# Minibinder variants against hemoglobin subunit alpha

A histidine that ordinarily holds the heme iron marks the binding site on hemoglobin subunit alpha from Hemitrygon akajei. All structures and binding outcomes described here are computed, not measured.

Target sequence: VLSSQNKKAIEELGNLIKANAEAWGADALARLFELHPQTKTYFSKFSGFEACNEQVKKHGKRVMNALADATHHLDNLHLHLEDLARKHGENLLVDPHNFHLFADCIVVTLAVNLQAFTPVTHCAVDKFLELVAYELSSCYR

Starting binder sequence: SFADRFKSREEMRANIERIQRFADELWEEAPAADDLNDPRANQAAFFYFYLFLQASAANEILNQ

Predicted starting complex, target first:
Amino acid sequence: VLSSQNKKAIEELGNLIKANAEAWGADALARLFELHPQTKTYFSKFSGFEACNEQVKKHGKRVMNALADATHHLDNLHLHLEDLARKHGENLLVDPHNFHLFADCIVVTLAVNLQAFTPVTHCAVDKFLELVAYELSSCYR
Amino acid sequence: SFADRFKSREEMRANIERIQRFADELWEEAPAADDLNDPRANQAAFFYFYLFLQASAANEILNQ
Repeated sequence: VLSSQNKKAIEELGNLIKANAEAWGADALARLFELHPQTKTYFSKFSGFEACNEQVKKHGKRVMNALADATHHLDNLHLHLEDLARKHGENLLVDPHNFHLFADCIVVTLAVNLQAFTPVTHCAVDKFLELVAYELSSCYR
Repeated sequence: SFADRFKSREEMRANIERIQRFADELWEEAPAADDLNDPRANQAAFFYFYLFLQASAANEILNQ
């Protein structure tokens, strides 16, 4: 459960993420592909994996916009995410901890680009991303 | 650990294949919209990405 202070910090961060979604999304994805090259096999249609690549920018922007939108639905996050995930793969076993591969990259992107990436902000981001991963996993088994 | 949720490596491979198939279906259903602010397309891209992270993690375990 997120505190009211954490919710406010996350919502404000969401506005910044939305404003920078293309650049920060591309940066986070490029970091993921560099640190975890095995992930590239699932993006075989991409012409490249650097932050300057147009497909990386487009996909990164979409992912970051989705995260930014989620920061404004913290009180009903399960419902917010449920609509698209209703095609339950009841046979799909997922683990929310696997999201950390990308979550760590997001944290680095934010740390490099935010003027003040304080321990309070870092903690709030970690809790938010963990909650997102948890709610996503609850839509699958 | 993630690996402990499976009775066998065959179950893990089957799970990876199901994840990949569902993710491909989700990608095909996501609109190829020019509007990068479309919330449904954005969520579809996020779910697609989330599922491929799951498949990648499982493949890492299988290849150890």

That histidine, target His88, borders a largely hydrophobic cleft. The 64-residue binder lays its second helix in the cleft and its first along the rim. Each design mutates the reference, meaning the best binder sequence so far, initially the starting one.

1. Methionine in place of binder Phe49 underperforms in silico. Both side chains reach from the second helix to target Leu29, Leu32, Phe43 and Phe102, so the contacts alone do not explain the loss. A rigid ring may suit this partly aromatic pocket better than a flexible chain. Phe49 stays.

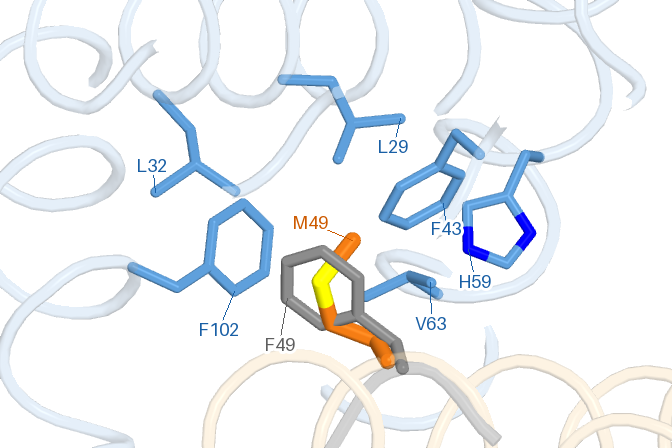
Methionine (orange) in place of binder Phe49 (gray), with target Leu29, Leu32, Phe43 and Phe102 in blue. Throughout, dashed lines are the polar contacts of just the one model drawn; the discussion ignores those that don't recur across predictions.

2. Glutamate in place of binder Leu36 is expected to enhance affinity. This loop leucine lies against target Lys58, Lys61 and Arg62, with a backbone hydrogen bond to target Asn65. Glutamate keeps only the Lys61 contact but adds a salt bridge to it, which plausibly helps on this positively charged patch. The design becomes the reference.

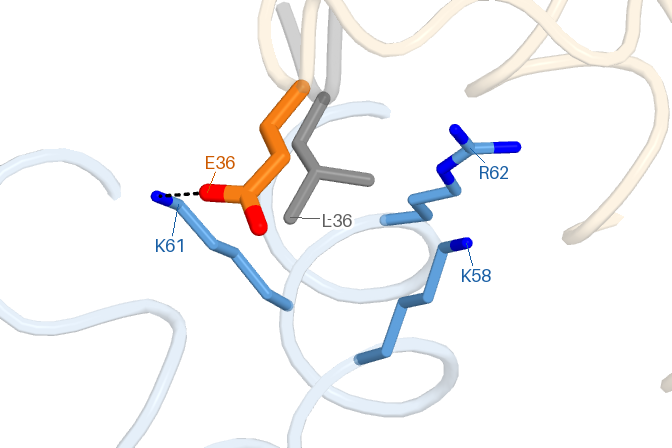
Glutamate in place of binder Leu36, with target Lys58, Lys61 and Arg62.

3. Glutamine in place of binder Ser56 leaves the prediction essentially unchanged. The second-helix serine touches target Thr39 and Tyr42. Glutamine trades Thr39 for target Gln38 and adds a backbone hydrogen bond to Tyr42, apparently an even exchange, and serine is retained.

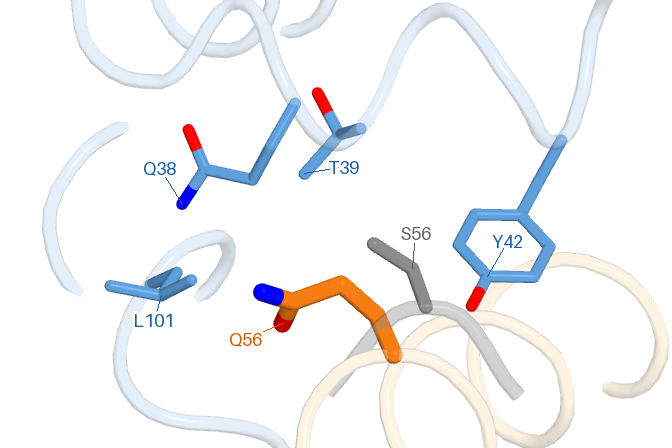
Glutamine in place of binder Ser56, with target Gln38, Thr39 and Tyr42.

4. Valine in place of binder Asn59 gives a poorer predicted binder. Near the end of the second helix, asparagine both rests against target Tyr42 and hydrogen-bonds to it, whereas valine offers only packing. The missing bond, or valine's low helix propensity, may be responsible. The reference stands.

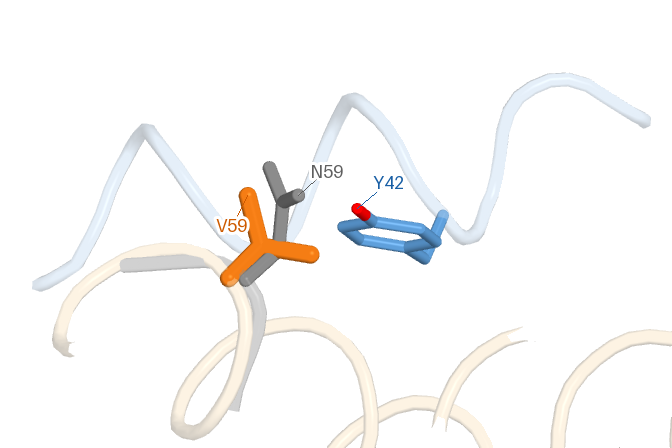
Valine in place of binder Asn59, with target Tyr42.

5. With asparagine in place of binder Phe2, the predicted effect is negative. The ring, in the N-terminal loop, covers target Leu93, Val94 and Asp95, while asparagine only grazes Asp95. Binder Arg5 also loses its hydrogen bonds to the target backbone, suggesting that the ring holds this loop in position. Phe2 is kept.

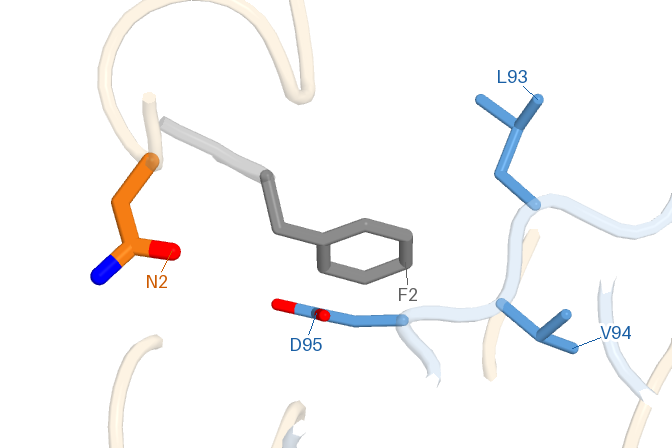
Asparagine in place of binder Phe2, with target Leu93, Val94 and Asp95.

6. A design with aspartate in place of binder Ala41 and tyrosine in place of Glu60 comes out behind in the prediction. Early in the second helix, aspartate turns a marginal contact with target Arg62 into a salt bridge and a backbone hydrogen bond. At the far end, tyrosine largely gives up glutamate's packing against target Gln38. Neither mutation can be blamed separately, and both are dropped.

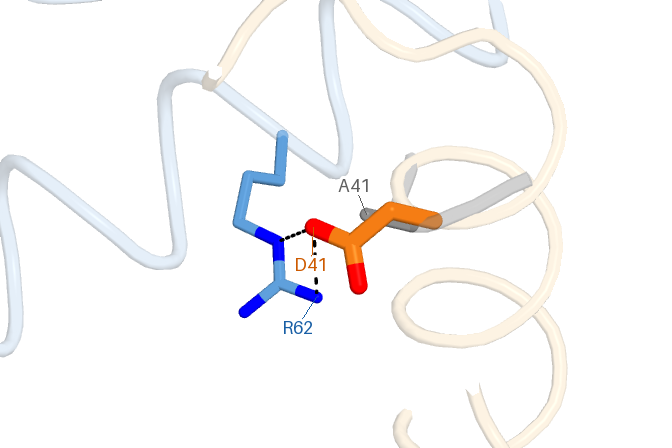
Aspartate in place of binder Ala41, with target Arg62.

7. Isoleucine in place of binder Phe47 outperforms the reference in silico. This second-helix position keeps its contacts with target Leu84, Ala85 and Leu136 but releases target Leu81, which binder Gln43 now touches. Removing the bulky ring may let the helix settle more comfortably. Ile47 is carried forward.

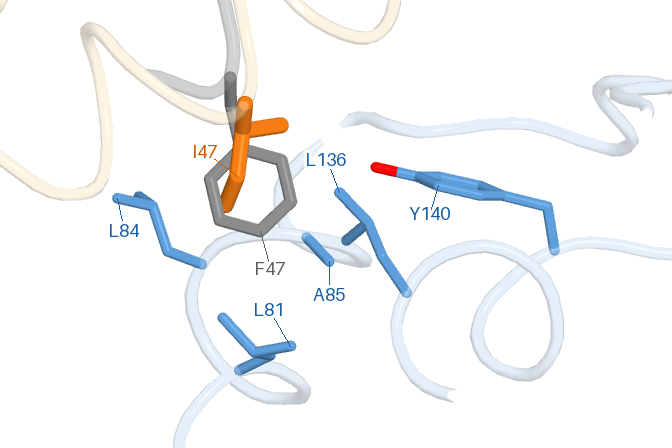
Isoleucine in place of binder Phe47, with target Leu81, Leu84, Ala85 and Leu136.

8. Alanine in place of binder Ile47 comes out about level in the prediction. It loses the packing against target Leu84, Ala85 and Leu136 and only brushes target Tyr140. The preceding gain therefore probably owes more to the ring's removal than to isoleucine's own contacts. The reference keeps Ile47.

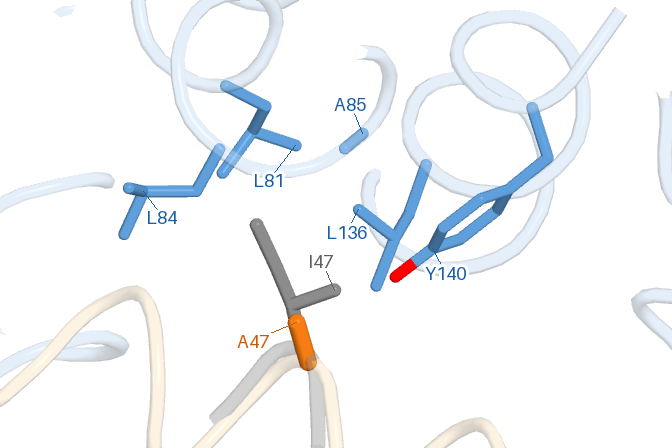
Alanine in place of binder Ile47, with target Leu84, Ala85, Leu136 and Tyr140.

9. Leucine in place of binder Phe6, together with leucine in place of Gln54, is expected to reduce affinity sharply. In the reference, the loop residue Phe6 rests on target Leu93. Gln54, on the second helix, touches target Val94 and hydrogen-bonds to target Asn98 and the backbone of Asp95. Leucine's side chain cannot form such bonds, but the mutant cannot be placed reliably on the target, so the cause is unresolved. Neither mutation is kept.

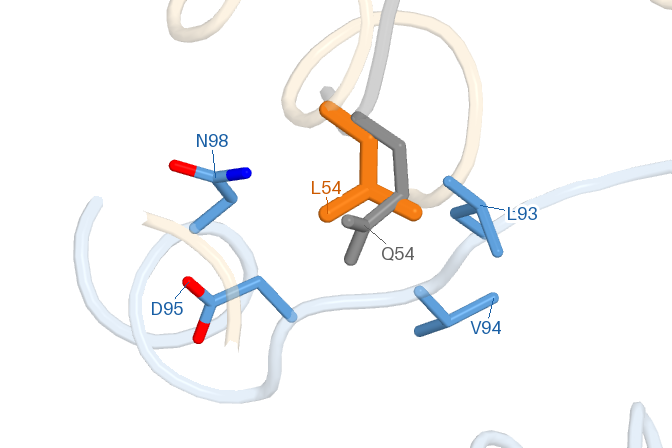
Leucine in place of binder Gln54, with target Val94, Asp95 and Asn98.

10. For leucine in place of binder Arg18 and tryptophan in place of Phe49, the predicted effect is neutral. On the first helix, leucine settles against target Leu92, which arginine only skims. Tryptophan retains target Leu29, Leu32 and Phe43, exchanges Phe102 for Phe33 and Val63, and hydrogen-bonds to target His59. The pocket seems to accept a larger ring, although the mutations could offset each other. The reference is unchanged.

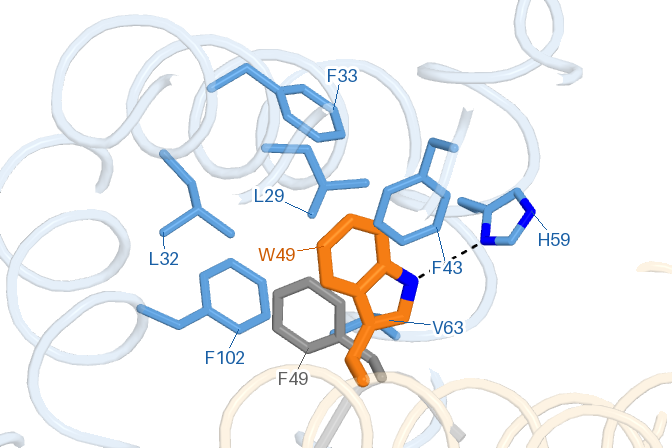
Tryptophan in place of binder Phe49, with target Leu29, Phe33, Phe43, His59 and Val63.

11. Tyrosine in place of both binder Arg5 and binder Asn42 underperforms in silico. Loop position 5 loses its hydrogen bond to the backbone of target Val94 and leans on target Asp95 instead. Binder position 42, on the second helix, keeps target Arg62, Asn65 and Ala66 and gains a hydrogen bond to Asn65. The lost backbone bond may matter, but the effects are not separated. Both mutations are discarded.

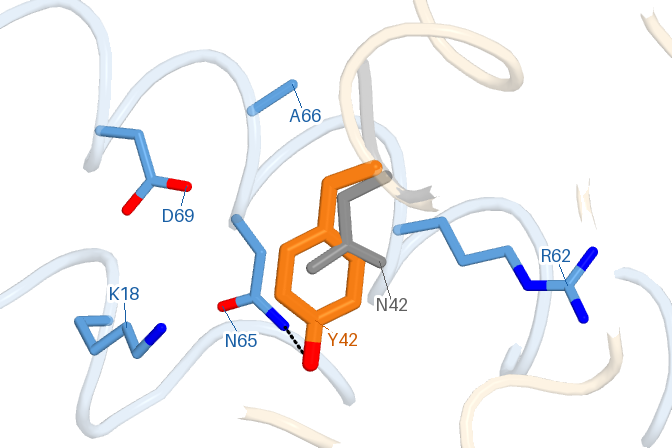
Tyrosine in place of binder Asn42, with target Arg62, Asn65 and Ala66.

12. Valine in place of binder Phe22 makes little difference to predicted affinity. From the first helix, it still reaches target His88, Gly89 and Leu92, but no longer Ala85, Lys87 or Tyr140. The ring's wider reach appears dispensable, though with no gain the reference retains Phe22.

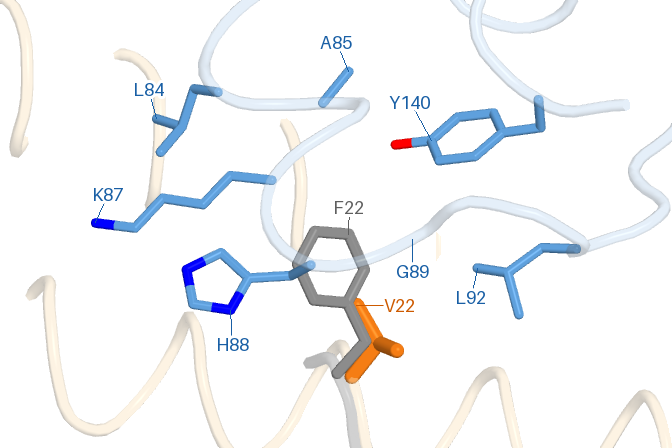
Valine in place of binder Phe22, with target His88, Gly89, Leu92 and Tyr140.

13. Alanine in place of binder Leu53 yields a comparable predicted binder. The shorter side chain, on the second helix, stays against target Phe99 and loses target Leu32. Hydrophobic bulk seems to contribute little at this position. The mutation is not adopted.

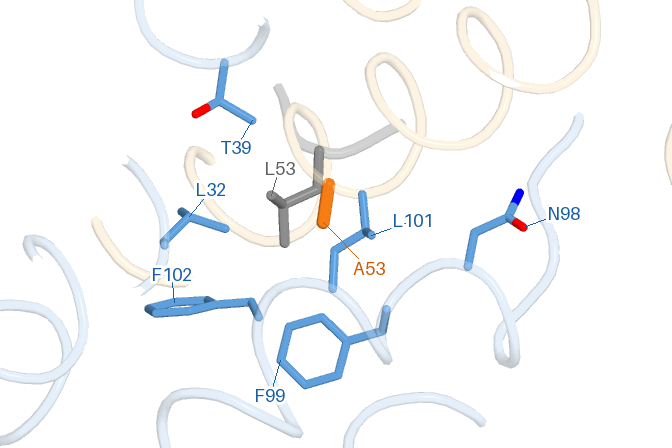
Alanine in place of binder Leu53, with target Leu32 and Phe99.

14. Methionine in place of binder Asn15 is expected to reduce affinity. Both residues contact target Leu93 from the first helix, but only asparagine hydrogen-bonds to its backbone. That exposed stretch of loop probably favors a polar partner over extra hydrophobic surface, and Asn15 remains.

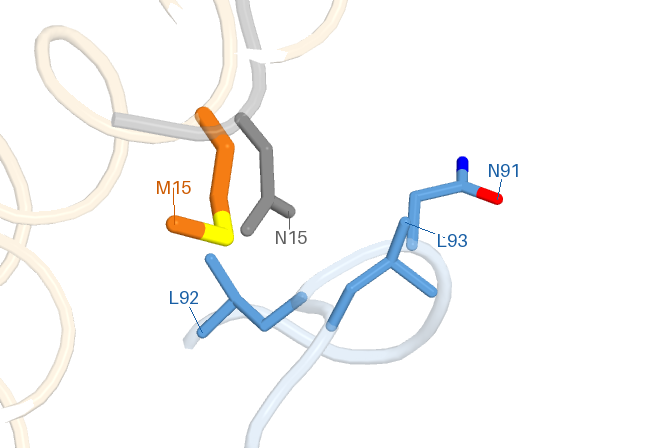
Methionine in place of binder Asn15, with target Asn91, Leu92 and Leu93.

15. With valine in place of binder Phe52 and lysine in place of Ala57, the design comes out slightly ahead in the prediction. Both second-helix positions keep their partners: target Tyr42 and Phe43 for valine, and target Asn98 for lysine. Nearby, binder Asn59 gains a hydrogen bond to target Tyr42 while binder Ala55 loses one. The contacts offer no clear explanation, and the mutations enter the reference as a pair.

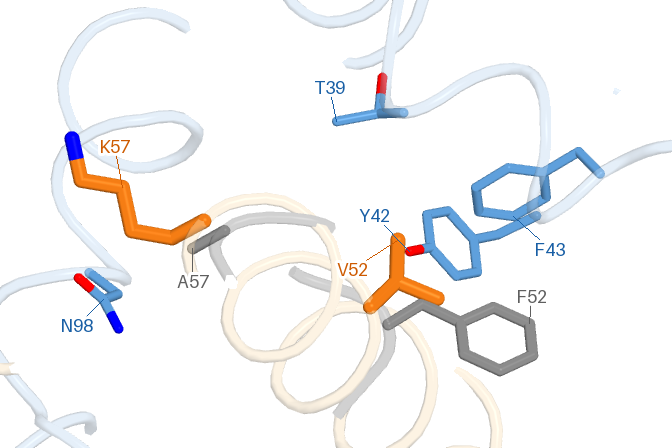
Valine in place of binder Phe52 and lysine in place of Ala57, with target Tyr42, Phe43 and Asn98.

16. Glutamine in place of binder Lys57 performs much like the reference in silico. It preserves the contact with target Asn98, reaches target Leu101 and hydrogen-bonds to target Gln38. These additions bring no evident benefit, and the positive charge appears unnecessary. Lys57 stays.

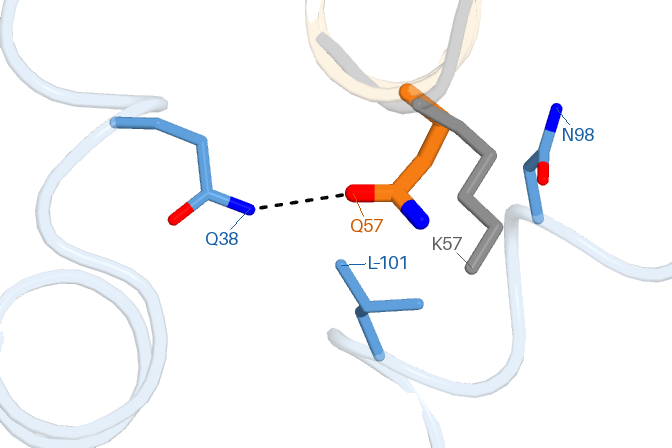
Glutamine in place of binder Lys57, with target Gln38, Asn98 and Leu101.

17. Valine in place of binder Phe22, combined with glutamate in place of Pro31, gives a better predicted binder. Valine keeps only target His88 and Leu92. Late in the first helix, proline scarcely reaches target Arg62, whereas glutamate forms a salt bridge with target Lys58 and a hydrogen bond with target His59. Since valine alone is neutral in design 12, glutamate is the likelier contributor, although the backgrounds differ. Both mutations are carried forward.

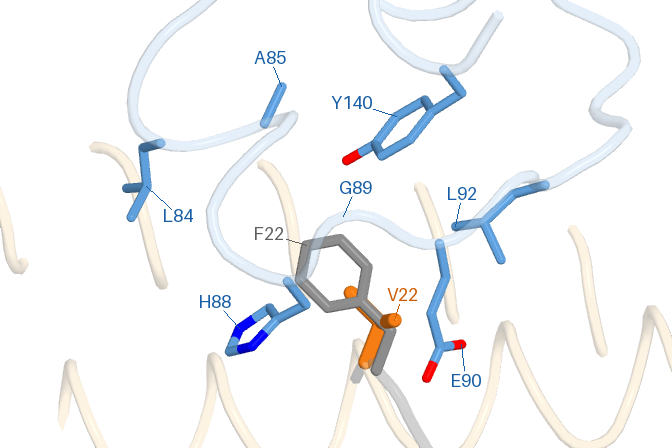
Valine in place of binder Phe22, with target Ala85, His88, Leu92 and Tyr140.

18. Leucine in place of binder Glu36 has no appreciable predicted effect. This reversal gives up the salt bridge to target Lys61, but restores packing against target Lys58, Lys61 and Arg62 and the backbone hydrogen bond to target Asn65. The advantage in design 2 thus seems to depend on context, perhaps because binder Glu31 now supplies a negative charge to the same patch. Glu36 is retained.

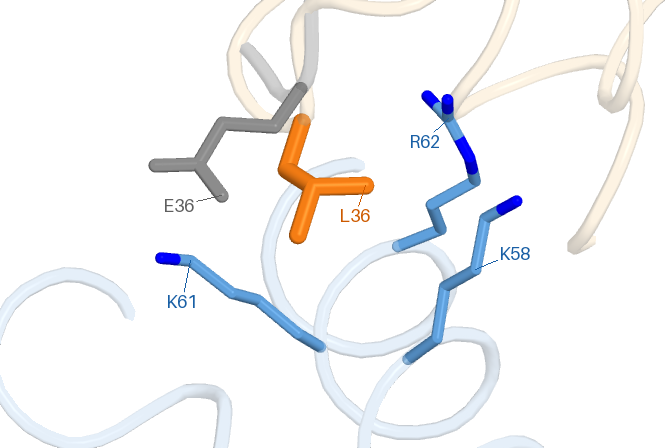
Leucine in place of binder Glu36, with target Lys58, Lys61 and Arg62.

Design 17 is the best overall, a far better predicted binder than the starting sequence, with a confidently modelled interface. It differs from the start by Val22, Glu31, Glu36, Ile47, Val52 and Lys57.

Final binder sequence: SFADRFKSREEMRANIERIQRVADELWEEAEAADDENDPRANQAAFIYFYLVLQASKANEILNQ

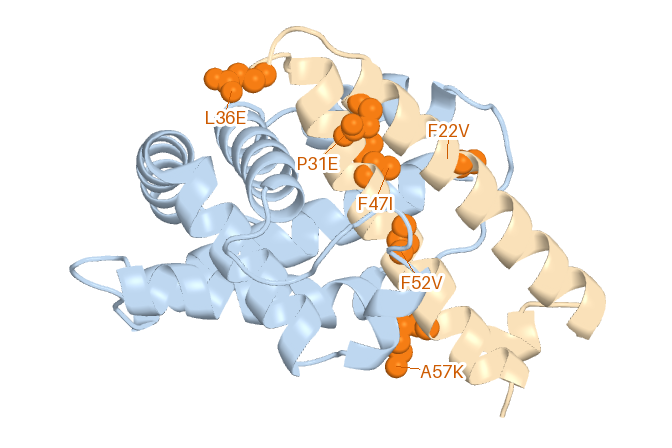
The final complex, with the target pale blue, the binder pale orange and side chains that differ from the start as orange spheres.

In the cleft, the predictions favor a hydrophobic helix face with bulk placed selectively. Binder position 49 appears to prefer an aromatic ring near target Leu29 and Phe43. Binder Phe46 and Tyr50 lie against target Phe99 and Leu136, though neither is varied here. Position 47 fares better with a side chain smaller than phenylalanine, and binder positions 22, 52 and 53 tolerate smaller residues.

Around the rim, the predictions favor a ring at binder position 2 over target Leu93 to Asp95, asparagine at 15 for the backbone of target Leu93, and asparagine at 59 beside target Tyr42. They also favor an acidic residue facing target Lys58 or Lys61, from binder position 31 or 36, although both together may be unnecessary. The changes to avoid are hydrophobic replacements for those asparagines and loss of the rings at 2 and 49. The paired mutations at binder positions 5 and 42, 41 and 60, and above all 6 and 54 are likewise expected to weaken binding.